Side-chain swaps in a nanobody modelled against an antibiotic biosynthesis monooxygenase

The starting design was a nanobody (VHH) that sat against a largely helical face of an antibiotic biosynthesis monooxygenase from Pseudonocardiales, holding it mainly through CDR3. All structures and binding effects described here were computed, and none was measured.

Target sequence: MAIVVRAELRIAPGTREEFLKAATALTDAAAKEAGTLRYDWYTSDDPTEFVVIEEYADPDAALAHNQNCAVLLRRIGKVAEITSADLHGYLGPTLEAWVAERSFAHAYSPLG

Starting nanobody: QVQLQESGGGLVQAGGSLRLSCAASGRTLSDYAMGWFRQAPGKEREFVAAILWSTGTTYDADSVKGRFAISRDNAKNTVYLQMNSLKPEDTAVYYCAAIIPFGPWVKARDYDYWGQGTQVTVSS

This is the structural model for those sequences.
Amino acid sequence: MAIVVRAELRIAPGTREEFLKAATALTDAAAKEAGTLRYDWYTSDDPTEFVVIEEYADPDAALAHNQNCAVLLRRIGKVAEITSADLHGYLGPTLEAWVAERSFAHAYSPLG
Amino acid sequence: QVQLQESGGGLVQAGGSLRLSCAASGRTLSDYAMGWFRQAPGKEREFVAAILWSTGTTYDADSVKGRFAISRDNAKNTVYLQMNSLKPEDTAVYYCAAIIPFGPWVKARDYDYWGQGTQVTVSS
Repeated sequence: MAIVVRAELRIAPGTREEFLKAATALTDAAAKEAGTLRYDWYTSDDPTEFVVIEEYADPDAALAHNQNCAVLLRRIGKVAEITSADLHGYLGPTLEAWVAERSFAHAYSPLG
Repeated sequence: QVQLQESGGGLVQAGGSLRLSCAASGRTLSDYAMGWFRQAPGKEREFVAAILWSTGTTYDADSVKGRFAISRDNAKNTVYLQMNSLKPEDTAVYYCAAIIPFGPWVKARDYDYWGQGTQVTVSS
């Protein structure tokens, strides 16, 4: 069952160019991952604020994306902070544990 | 829950070598990234090295690249930090840490589980 993630990120002052390079590379890598169904970035009036919407075929696909893109995700982590993360679907124990440790993260189960 | 216990710290002369160990216990270690951080008196915890348990892929801080190597032993549930060509500037308490690497996993505050630390002192 698919996993849908919406995350909000805030970048450090003066890092927009480096952030956008890494985000573009993530999008390119995600497009080649069989289990990554969606990987879209959005911005707002605040130039330091970004949203990403991700969709994975299942929890293992979400974890596989992280392994495949580990270098890029570390680059993002050097210039940005996650300020909110909403995860939707049957997450499985690993992603549930990840959410449980983070006050900015929330899990939502399928309605029916 | 992951429990972490460091060992192998001590006093060593500059230019020498030391190997730190981190015994990990808990379920599903293959889902984790393991890391080493260090903290000198009056300073923030500093990233040293990390390893993805599942693949063995490693990452090193520039300050230790070529001198330190992180590795793991799946059979013993243990992560190692081999430290060579030690300098007085490497003196610190070294901490083992663990995180499920979903999203960013660079900074000390990203990591969820921590050991108690082991002291490394490098004399000139």

Residues are numbered sequentially along each chain, without an antibody numbering scheme. In CDR3, I100 and F102 met a hydrophobic patch around the target's W98, while P104, W105 and V106 covered the target from R74 to I82. The binder's K107 and R109 formed salt bridges with target E81, and its D112 with target R102. Outside that loop, the binder's D31 and S54 hydrogen-bonded to target T94 and Q67, respectively, and its F47 and Y59 leaned against target R74. Each variant was made from, and compared with, the best design so far, called the parent.

1. P101T/W105Y, both in CDR3, was predicted to destabilize the complex severely. In the parent, P101 had grazed target N66, and W105 had rested against target R74 with a backbone hydrogen bond to it. The variant could not be placed reliably, so its contacts offered no explanation. A loop loosened by losing proline and a smaller aromatic ring were both possible causes.

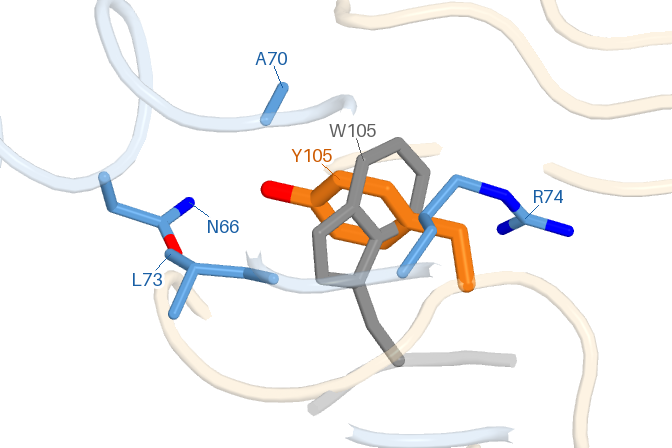
W105Y laid onto the parent's pose near target N66, A70, L73 and R74, with the old side chain gray, the new one orange and target residues blue. Throughout, dashed lines are the polar contacts of just the one model drawn; some don't hold up in repeat predictions, and the text doesn't count them.

2. With P101L/P104L in CDR3, the modelled interface improved. L101 lay against target Q67, and L104 extended the proline's contact with target G77 and I82 to L73, I76 and E81. The binder's W105 also reached L73 and hydrogen-bonded to the target backbone at A70, although K107 lost its salt bridge. The longer nonpolar side chains probably filled the surface better, but their contributions could not be separated. This variant became the parent.

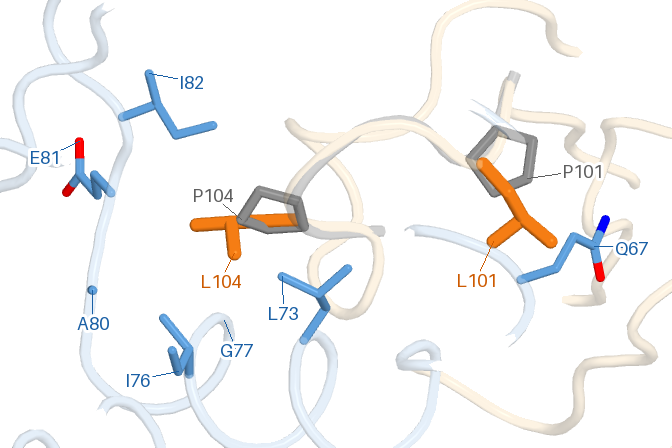
P104L and P101L among target Q67, L73, I76, G77, E81 and I82.

3. S54G/L104V, in CDR2 and CDR3, was predicted to be neutral, and the parent was kept. Glycine gave up the hydrogen bond to target Q67, while the binder's neighbouring T55 settled against that residue. V104 lost target L73 and E81 but held I76, G77 and I82, suggesting that these formed the core of its site.

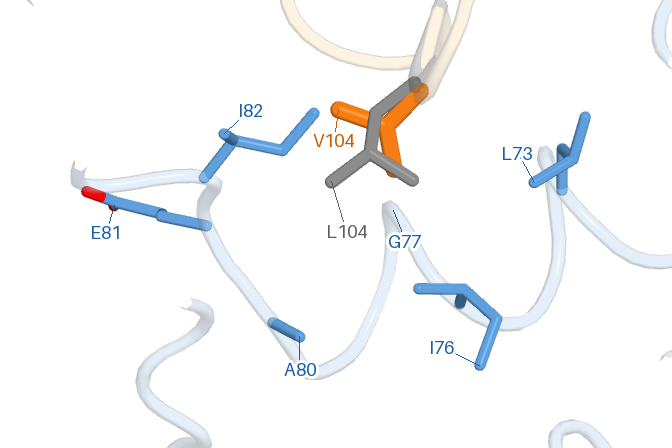
L104V beside target L73, I76, G77, E81 and I82.

4. Predicted binding was far weaker with T55Y/L101S, in CDR2 and CDR3. Both positions had faced target Q67, T55 only marginally, and the variant had no dependable pose. Tyrosine may have been too bulky, or serine too small and polar to replace leucine. The latter would fit the result with threonine at 101 in variant 1.

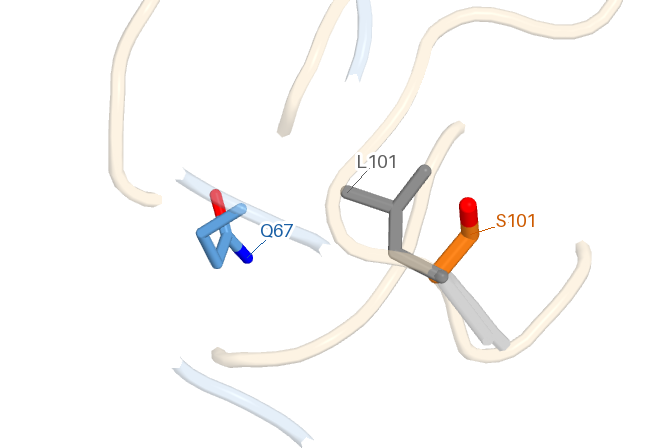
L101S laid onto the parent's pose next to target Q67.

5. R27K/V106I, in CDR1 and CDR3, was predicted to be harmless but brought no gain, so neither swap was retained. R27 had only skimmed target P93 and A97, and lysine made no lasting contact. I106 kept target R74 and G77 but lost K78, and the binder's F47 and W105 slipped from R74 and L73, respectively. The extra methylene apparently found nothing useful to fill.

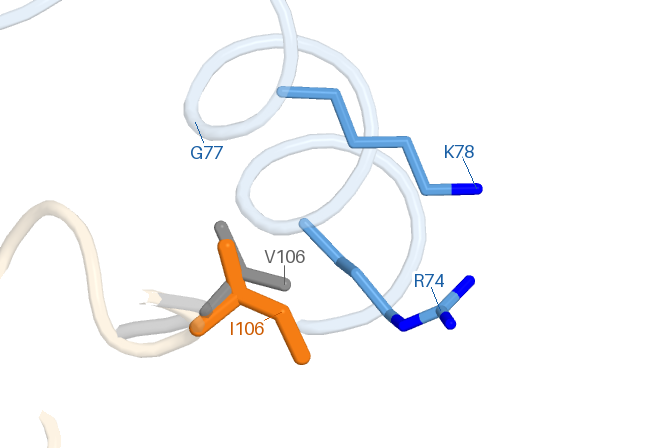
V106I against target R74, G77 and K78.

6. R27A/V106K, at the same positions, was predicted to be strongly deleterious. No credible pose emerged. Since R27 had been peripheral, the likelier cause was the lysine, which put a positive charge where valine had sat between the target's positively charged R74 and K78.

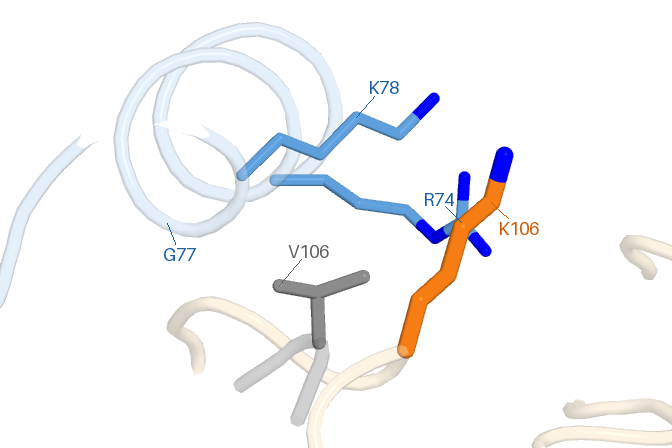
V106K laid onto the parent's pose near target R74, G77 and K78.

7. The modelled interface deteriorated sharply with T55V/G103P, in CDR2 and CDR3. V55 made no persistent contact. P103 touched target L73, I82 and W98, but the glycine's backbone hydrogen bond to target N66 disappeared. The binder's L104 and W105 both left L73, although K107 regained its salt bridge. Proline lacks an amide hydrogen and restricts the backbone, so it may have distorted the loop.

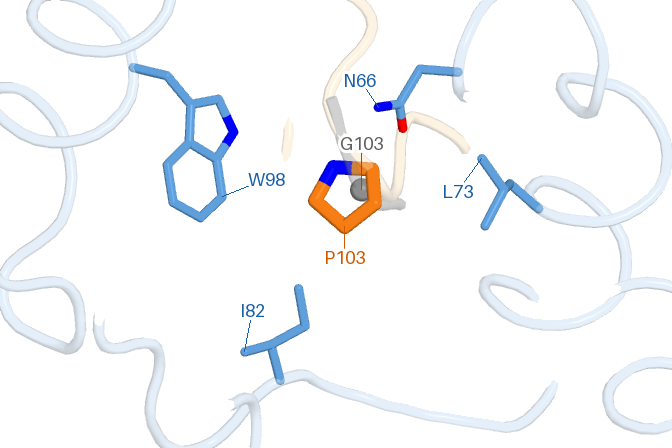
G103P among target N66, L73, I82 and W98.

8. I100Y/L104V, both in CDR3, was predicted to be very harmful. The variant's placement was too uncertain to yield contacts. Because V104 had been tolerated in variant 3, suspicion fell on the tyrosine, whose ring may not have fitted where isoleucine had met target A97 and W98.

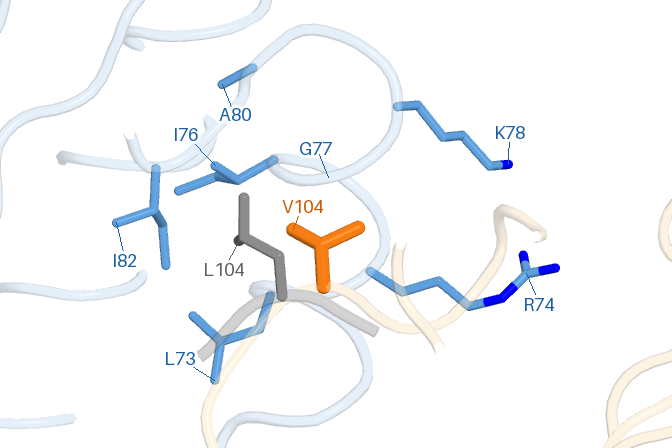
L104V laid onto the parent's pose near target L73, I76, G77 and I82.

9. S30T/I100L, in CDR1 and CDR3, left predicted binding about the same and was not carried forward. T30 turned a glancing contact with target Q67 into a backbone hydrogen bond. L100 kept target W98 and exchanged A97 for L63 and T94. Losses elsewhere, including binder Y59 against target V71 and W105 against L73, may have offset these gains.

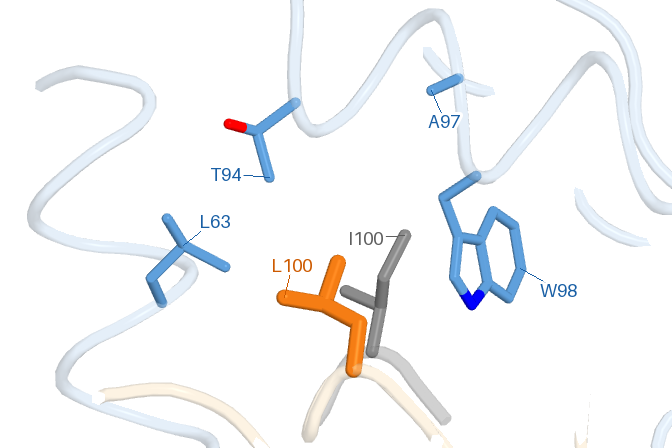
I100L beside target L63, T94, A97 and W98.

10. G103P/K107S, both in CDR3, was predicted to destabilize the complex greatly. No pose could be trusted. The swaps replaced the glycine that bonded to target N66 and the lysine that lay against target K78. A second poor result with proline strengthened the case for glycine at 103, although that swap was never made alone.

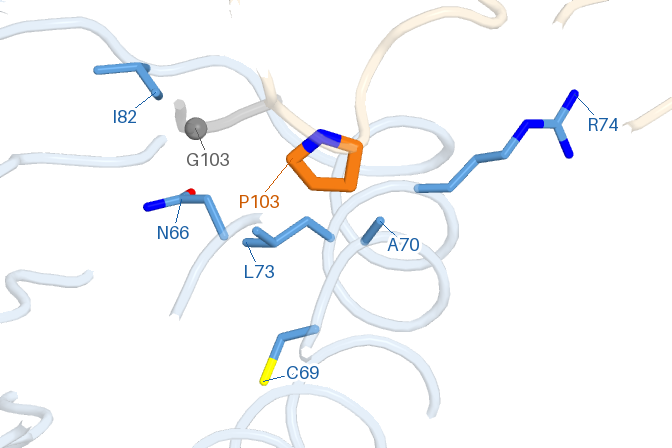
G103P laid onto the parent's pose near target N66, A70, L73 and I82.

11. For T55I/I100D, in CDR2 and CDR3, predicted binding was much weaker. The model gave no settled arrangement. T55 had scarcely met target Q67, whereas aspartate at 100 brought a charge to the nonpolar surface of target A97 and W98. That seemed the larger liability, but every swap at 55 had also accompanied a steep decline.

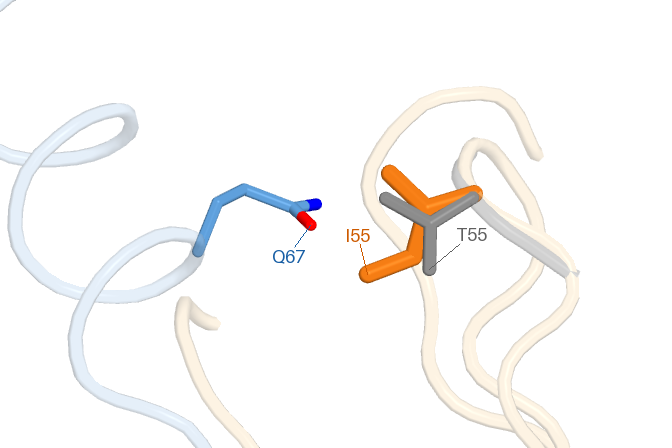
T55I laid onto the parent's pose next to target Q67.

12. D31N/I99V, in CDR1 and CDR3, was predicted to be beneficial. The contacts did not readily explain why. N31 lost the aspartate's hydrogen bond to target T94 and only brushed L63, Q67 and T94, while V99, like isoleucine, hardly reached target R102. The binder's W105 lost L73, but its D112 no longer sat close to the like charge of target E101, which may have helped. This variant became the parent.

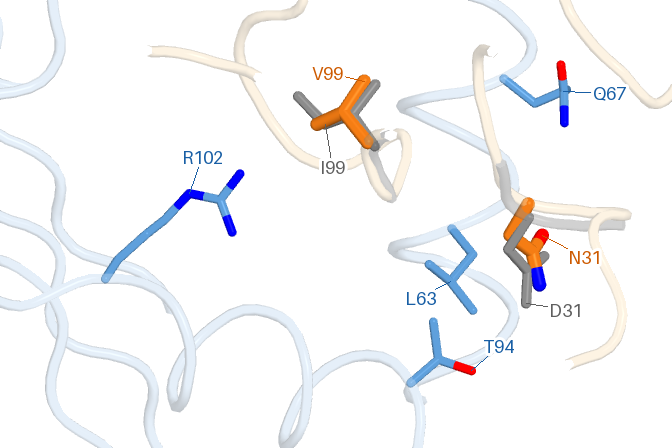
D31N and I99V with target L63, Q67, T94 and R102.

13. L104G/R109E, both in CDR3, was predicted to be highly deleterious. The binder shifted, and G104 held none of leucine's contacts with target I76, G77, E81 and I82. E109 lost arginine's salt bridge to E81 and made a backbone hydrogen bond with target R74 instead. The binder's F47, L52 and V106 also lost contacts. Removing a hydrophobic anchor or reversing a charge opposite E81 could each have driven the shift.

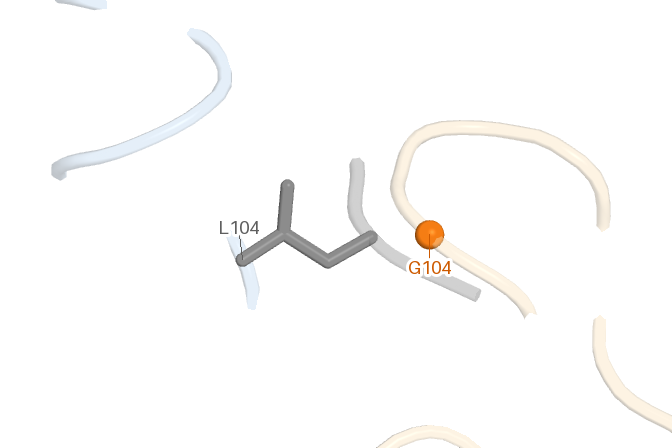
L104G with the old binder laid onto the new pose, where no target residue is close enough to be drawn.

14. I100L/V106D, both in CDR3, was predicted to be neutral, leaving the parent in place. L100 sat as in variant 9. D106 kept valine's contacts and added salt bridges to target R74 and K78, while the binder's D112 and Y113 drew away from target E101. The cost of stripping water from aspartate may have cancelled the attraction. Its tolerance nevertheless supported charge repulsion as the explanation for variant 6.

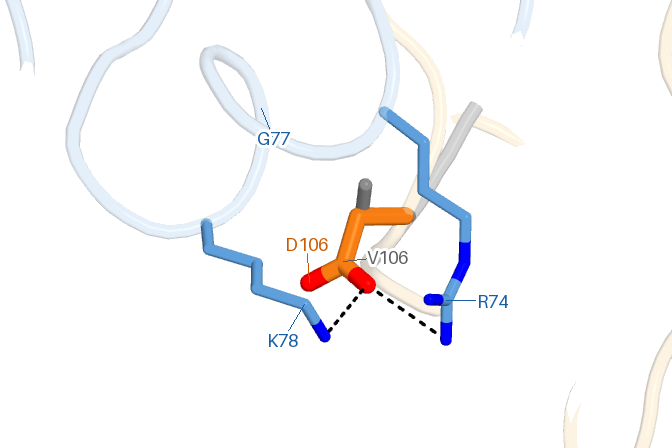
V106D beside target R74, G77 and K78.

15. With I100V/D112Y in CDR3, the modelled interface deteriorated markedly. The variant found no reliable pose. Valine shortened the side chain facing target A97 and W98, and tyrosine removed the charge that had paired with target R102. Either loss could have been responsible.

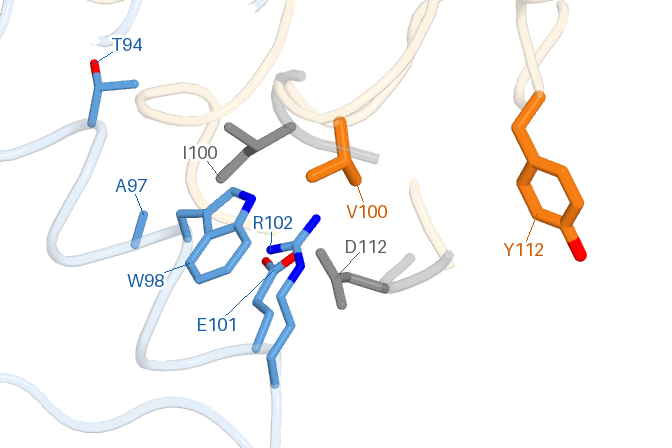
I100V and D112Y laid onto the parent's pose near target T94, A97, W98, E101 and R102.

16. L104M/W105Y, both in CDR3, was predicted to stabilize the complex. M104 held target I76, G77 and I82 but no longer touched E81. Y105 reproduced tryptophan's contacts and hydrogen bonds with target A70 and R74. The binder's T55 gained contact with Q67, L52 left A70, and D112 again approached target E101. These changes did not clearly explain the gain, though flexible methionine may have fitted more easily. The result also suggested that P101T, or the different loop context, had accounted for variant 1. Both swaps were kept.

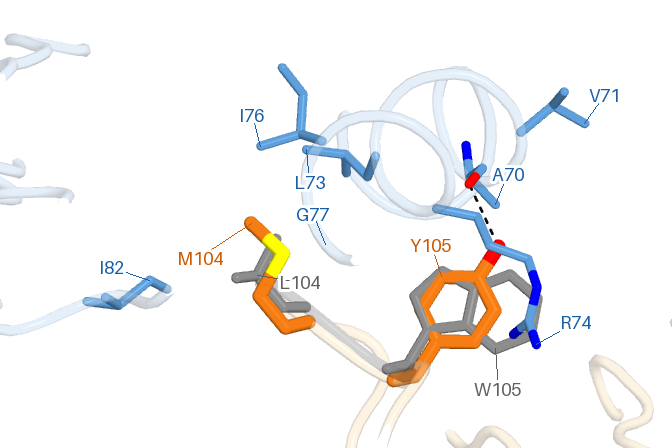
L104M and W105Y among target A70, L73, R74, I76, G77 and I82.

Variant 16 was the best design overall. It differed from the start by D31N/I99V/P101L/P104M/W105Y, its interface was modelled with confidence, and its predicted binding was far stronger.

Final nanobody: QVQLQESGGGLVQAGGSLRLSCAASGRTLSNYAMGWFRQAPGKEREFVAAILWSTGTTYDADSVKGRFAISRDNAKNTVYLQMNSLKPEDTAVYYCAAVILFGMYVKARDYDYWGQGTQVTVSS

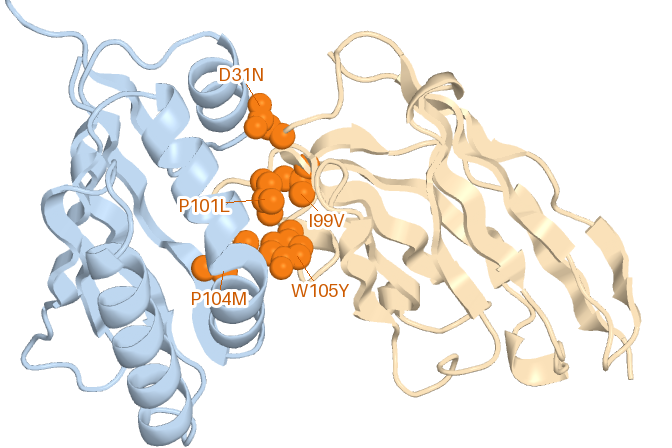
The whole final complex, with the target pale blue, the binder pale orange and side chains that differ from the start as orange spheres.

For this target, the predictions favored an interface carried by a largely nonpolar CDR3 stretch from 100 to 106. They favored isoleucine or leucine at 100 against target W98, leucine at 101 against N66 and Q67, and glycine at 103 for its backbone bond to N66. F102, never varied, remained seated against target L87, L95 and W98. Position 104 suited methionine, leucine or valine over target I76, G77 and I82, and 105 suited an aromatic hydrogen-bond donor beside A70 and R74. Position 106 accepted valine, isoleucine or aspartate. At the edges, the best design kept binder R109 paired with target E81 and binder D112 with target R102.

The predictions argued against tyrosine or aspartate at 100, small polar residues at 101, proline at 103, glycine at 104, a positive charge at 106 and loss of the charge pairs at 109 and 112. They also left changes at 55, and valine at 100, in doubt. Because every swap came with a partner, these preferences remained inferences from pairs.